# Reshaping a minibinder against MerD

A lone arginine supplies the only charged side chain in a patch of mostly small polar and hydrophobic residues on MerD, an HTH-type transcriptional regulator from Acinetobacter calcoaceticus. Variants of a 92-residue minibinder facing this patch were ranked step by step, each against the best design so far, called the reference. All structures and binding effects described here were computed, and none was measured.

Target sequence: MSAYTVSRLALDAGVSVHIVRDYLLRGLLRPVACTTGGYGLFDDTALQRLRFVRAAFEAGIGLDALARLCRALDAADGDGASAQLAVLRQLVERRREALASLEMQLAAMPTEPAQHAESLP

Starting binder: SDEEEAEENRTIAEELQAILNDVMKNHRKVLKNKSKLSKEEIREAKANMLRILRLMRIMAEGRIAKSKKPSAVLDDIHRKITAAIEEVEKLN

Modelled complex:
């Protein structure tokens, strides 16, 4: 079993201490112990969740959706967690489709500079 | 570097001190309200406080073992956590 302070959790996840504290306030992380001053003790489950939330956030998923999932999981609300996972899967699929469309547009984009417009002899 | 290690050790020690203060505030509250609590409530509070303190001790010991140089701040907080465990273990 591993234990982490706020500073150690932040370092291991590659984020700032401010992000860890913000996520704690938003209900995205569950500490083993926490003070009102924002000091906390966390376990390996908290590190795994922080990495998941960061990966989802960097993929463009909003923190509000992630917080709803985390709260449902922490409350053992299986129906609520299933509903939030379905929402997240739809968001991920829409982003995949948008990226695929953008990739096609980029592939079709002209590469010749405007200053190389052909002149007639 | 030695300065980066020393700063990390100070930060960890400060974080552990803050958590220790909170646990021991709760311990004093349990002692003051002991007559109002059931035996089961006291047992649960004791178990929870000891769980937290023992995790803190493991973290302090692991950090001491990883440090290239002795750290007075880590040694101090380790002693305080150990003493706190002994105090909470006395709770009946």

The binder began with two helices against MerD. On helix 1, Glu15 hydrogen-bonded to target Thr5, Ser7 and the Val6 backbone, Ala18 and Ile19 rested on target Tyr39, and Asp22 met target Thr35. On helix 2, Ile52 touched target Ala33, Leu55 and Met59 covered the target's N-terminal loop, and Arg63 lay near that lone arginine, Arg8.

## Step 1: T11H + D22Q + I52Y

T11H + D22Q + I52Y came out far behind the start in the prediction. Binder Thr11 had grazed target Ser7, while Asp22 and Ile52 had rested on the target strand carrying Thr35 and Ala33. The variant could not be placed reliably. Larger side chains may have crowded the interface, but no single replacement can be blamed.

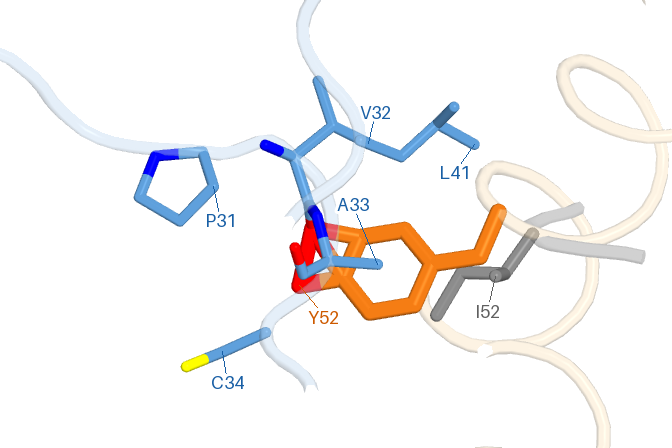
I52Y, with the old side chain in gray, the new one in orange, and target residues including Val32, Ala33 and Leu41 in blue. In every panel, a dashed line is a polar contact in that particular model; the discussion ignores those that don't recur across predictions.

## Step 2: E15Y

With E15Y, the modelled interface improved, and this variant became the reference. The tyrosine gave up glutamate's hydrogen bonds to target Thr5 and Ser7, but lay against Thr5, Tyr39 and Gly40 and bonded to the Val6 and Gly40 backbones. The binder also shifted, taking its Arg63 away from target Arg8. Both ring packing and reduced repulsion may have helped.

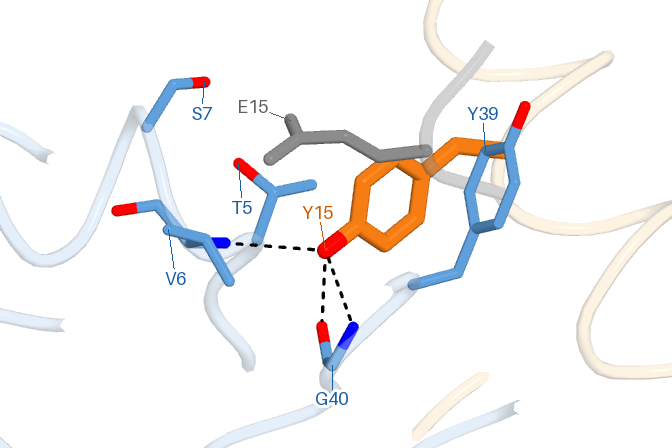
E15Y beside target Thr5, Val6, Ser7, Tyr39 and Gly40.

## Step 3: Y15E + R63Q

Y15E + R63Q tied with the reference in silico and was not kept. Binder Glu15 regained its bonds to target Thr5 and Ser7, and Gln63 hydrogen-bonded to target Arg8, where Arg63 had lacked a steady partner. In the shifted pose, binder Glu8 also formed a salt bridge with that target arginine. These gains plausibly offset losing the ring.

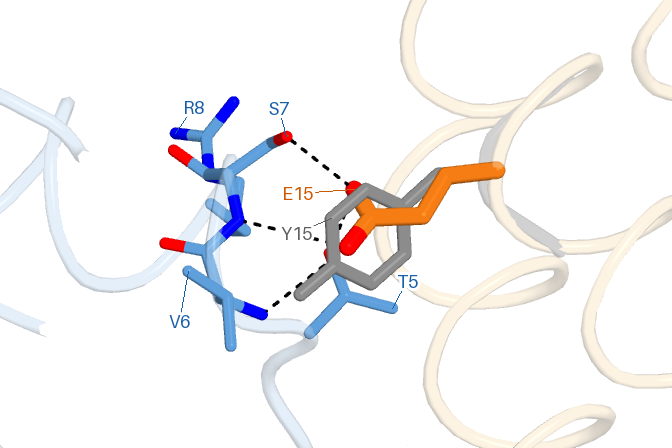
Y15E near target Thr5, Ser7 and Arg8, with the old binder overlaid on the new pose.

## Step 4: Y15T + A18W + M59F

Y15T + A18W + M59F underperformed severely in silico. Binder Tyr15 and Ala18 had both contacted target Tyr39, and Met59 had covered target Ala3, Tyr4 and Thr5. No dependable pose remained, perhaps because removing one ring and adding two elsewhere altered the binding face too much.

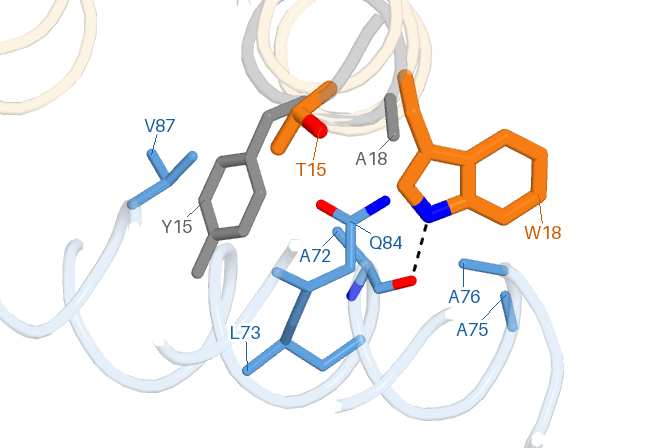
Y15T + A18W with target Leu73, Gln84 and Val87, the old binder superimposed on the new pose.

## Step 5: Y15E + I58N

The prediction put Y15E + I58N about level with the reference, which stayed. Binder Asn58 lost isoleucine's hydrophobic contact with target Met1. Meanwhile the pose shifted, and binder Glu15 hydrogen-bonded to target Thr5 and Ser7, as did binder Asp22 to target Thr35 and the Gly37 backbone. Polar gains seem to have balanced lost packing.

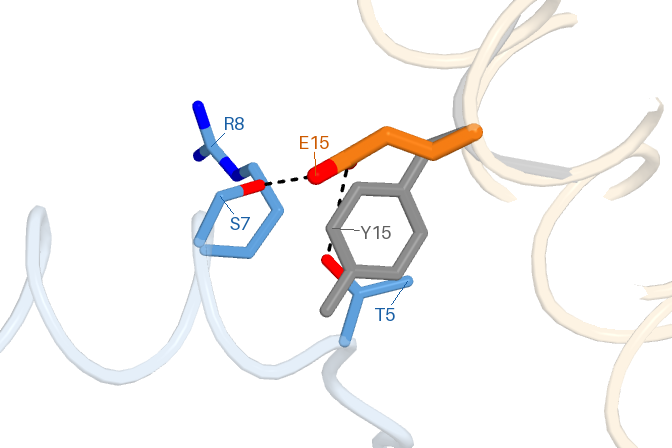
Y15E beside target Thr5, Ser7 and Arg8, with the old binder overlaid on the new pose.

## Step 6: K66R

K66R left the modelled interface essentially unchanged and was set aside. Lysine and arginine both placed a positive charge from binder helix 2 near target Arg8, so the electrostatics probably differed little.

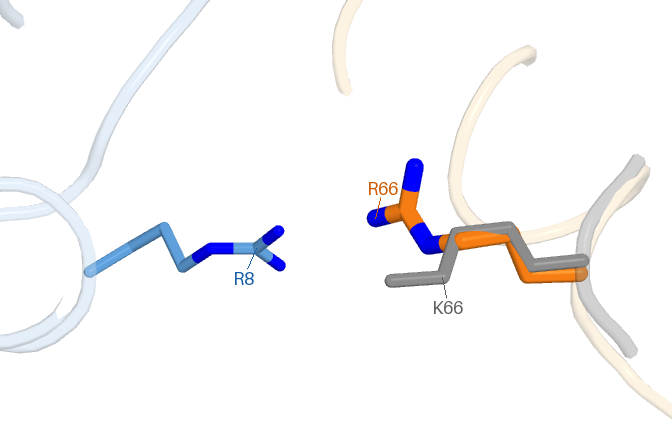
K66R beside target Arg8.

## Step 7: D22T + I58L + M59I

The modelled interface deteriorated with D22T + I58L + M59I. Binder positions 22 and 58 lost their respective contacts with target Thr35 and Met1. The binder docked differently, with Ile59 against target Phe52, Ile61 and Leu66 instead of the N-terminal loop. That hydrophobic patch apparently made a poor substitute.

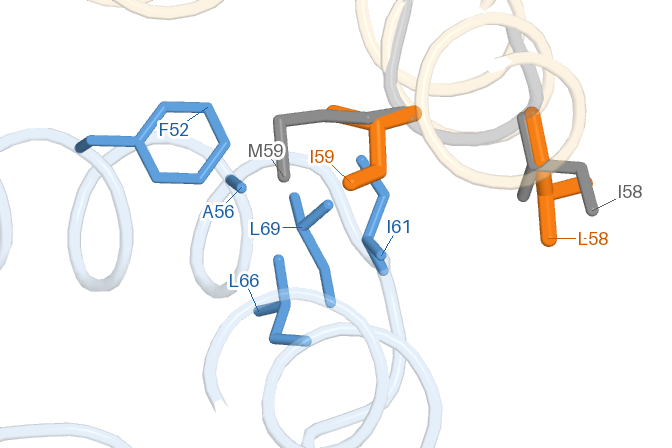
I58L + M59I with target Phe52, Ile61 and Leu66, the old binder superimposed on the new pose.

## Step 8: A18T + R51V

A18T + R51V fell far behind in the prediction. Binder Ala18 had sat against target Tyr39, and Arg51 had only brushed target Val32. The variant found no convincing placement. Both new residues are beta-branched and suit helices less well, which is one possible cause.

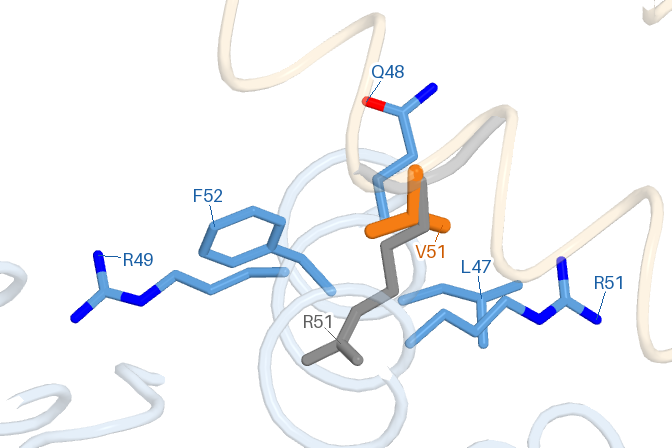
R51V with target Leu47, Gln48 and Phe52, the old binder overlaid on the new pose.

## Step 9: M56A

On its own, M56A underperformed by a wide margin in silico. Met56, on binder helix 2, had made only glancing contact with target Leu41, yet shortening it left the binder's position uncertain. The contacts do not explain so large a loss.

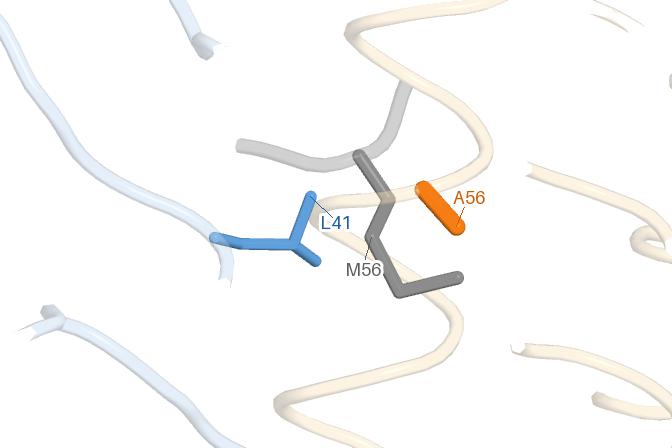
M56A beside target Leu41.

## Step 10: R51L + I52Y

With R51L + I52Y, the modelled interface deteriorated sharply. The original binder residues had faced target Val32 and Ala33, and their replacements yielded no reliable pose. Tyr52 had now appeared in two heavy losses, hinting that a ring fits poorly against this strand, though neither step isolated it.

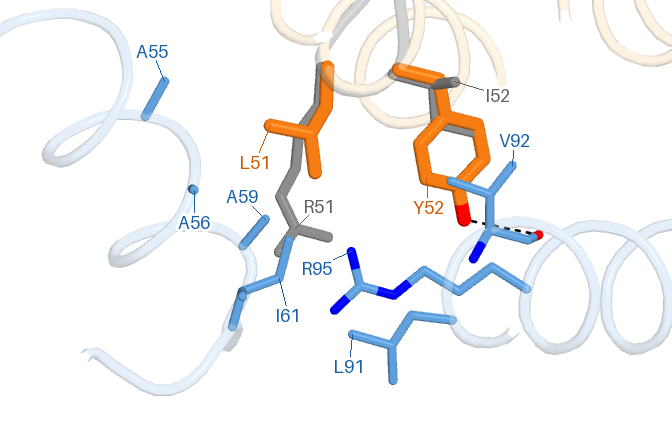
R51L + I52Y with target Ile61, Leu91 and Arg95, the old binder superimposed on the new pose.

## Step 11: R63Q

R63Q finished level in the prediction and was not carried forward. Binder Arg63 had no lasting target contact, whereas glutamine hydrogen-bonded to target Arg8. Such a bond may add little when water can satisfy the same groups.

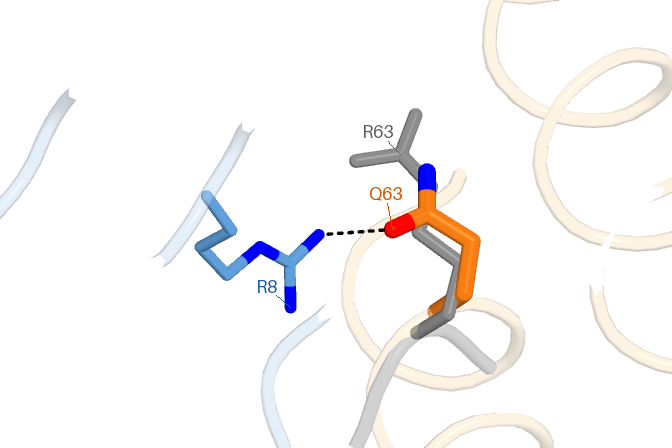
R63Q beside target Arg8.

## Step 12: R51L + I58L

R51L + I58L greatly underperformed the reference in silico. Binder Arg51 had skimmed target Val32 and Ile58 had touched target Met1, but the variant had no trustworthy pose. Every hydrophobic replacement at binder position 51 had now accompanied a large loss, suggesting a preference for a polar side chain, although other replacements always came along.

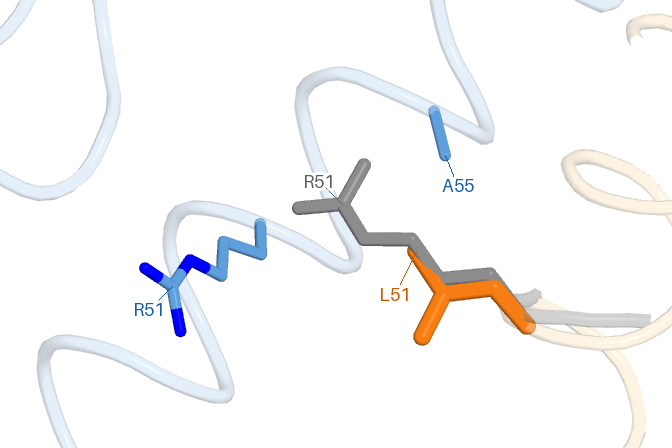
Binder R51L with the target's Arg51 and Ala55, the old binder overlaid on the new pose.

## Step 13: Y15E + R51K + M56A

Y15E + R51K + M56A came out ahead in the prediction and became the reference. Where arginine had hardly made contact, binder Lys51 lay along target Val32 and Ala33 and hydrogen-bonded to the Val32 backbone. Glu15 traded ring packing for bonds to target Thr5 and Ser7. As the pose shifted, binder Ile12 met target Arg8, Ile19 met target Tyr39, and Asp22 bonded to target Thr35.

Binder Ala56 had no steady target partner. The replacement that was so costly alone was tolerated here, so its effect evidently depended on context.

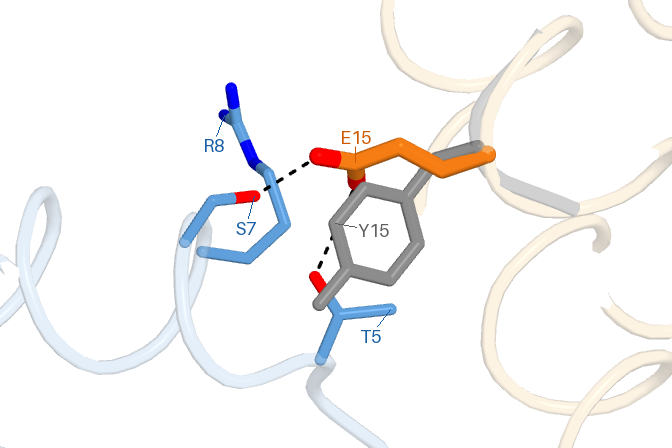
Y15E near target Thr5, Ser7 and Arg8, with the old binder superimposed on the new pose.

## Step 14: A18M + N26H

A18M + N26H roughly matched the reference in silico and was dropped. Binder positions 18 and 26 kept their partners, target Tyr39 and Thr36. Binder Glu15 gained a salt bridge to target Arg8 and Ile19 reached target Leu41, while Leu55 lost target Val32, an apparently even exchange.

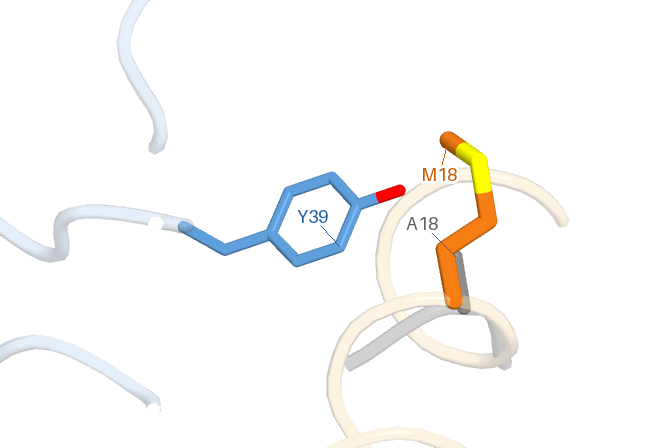
A18M beside target Tyr39.

## Step 15: M59A + K66R

M59A + K66R outperformed the reference by a large margin in silico and was kept. Binder Met59 had spanned target Ala3, Tyr4, Thr5 and Arg8, whereas alanine touched only Ala3. Binder Glu15 added packing and a backbone hydrogen bond at target Ser7, and Glu8 reached target Leu11, although binder Asn26 and Lys51 lost packing contacts.

Binder Arg66 sat near target Arg8, an unpromising pairing of like charges, where lysine had lacked a steady contact. Since K66R alone had been neutral, trimming Met59 may have let helix 1 settle better. That earlier test used a different reference, however, so the credit belongs to the pair.

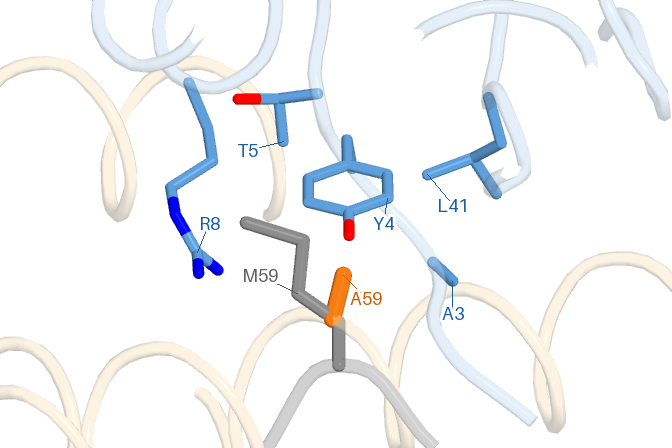
M59A with target Ala3, Tyr4, Thr5, Arg8 and Leu41.

## The resulting binder

The design from step 15 was the best overall and came out far ahead of the start in the prediction. It carried R51K + M56A + M59A + K66R, with position 15 back at glutamate.

Final binder: SDEEEAEENRTIAEELQAILNDVMKNHRKVLKNKSKLSKEEIREAKANMLKILRLARIAAEGRIARSKKPSAVLDDIHRKITAAIEEVEKLN

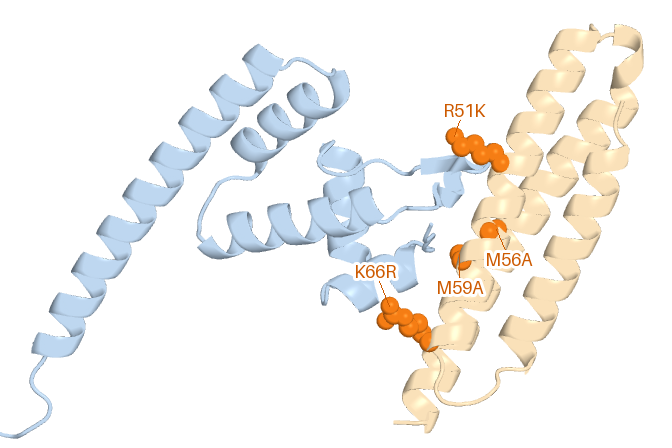
The whole final complex, with MerD in pale blue, the binder in pale orange, and side chains that differ from the start as orange spheres.

## What MerD wants from a binder

On binder helix 1, the predictions favored a hydrogen-bonding side chain at position 15: glutamate for target Thr5 and Ser7, or, in an earlier background, tyrosine reaching target Gly40. Nonpolar residues at binder positions 18 and 19 covered target Tyr39, while Asp22 bonded to target Thr35 and the Gly37 backbone.

On helix 2, the favored design offered Lys51 to the target's Val32 backbone, Ile52 to the same strand, and Leu55 and Ile58 to the N-terminal loop, with a small residue at 59 accompanied by Arg66. Target Arg8 tolerated nearby positive charges, and giving it polar partners brought no clear predicted gain.

The predictions disfavored combinations containing a hydrophobic residue at binder position 51, tyrosine at 52, leucine at 58, or aromatic rings at both 18 and 59. They also argued against shortening Met56 by itself in the Tyr15 background.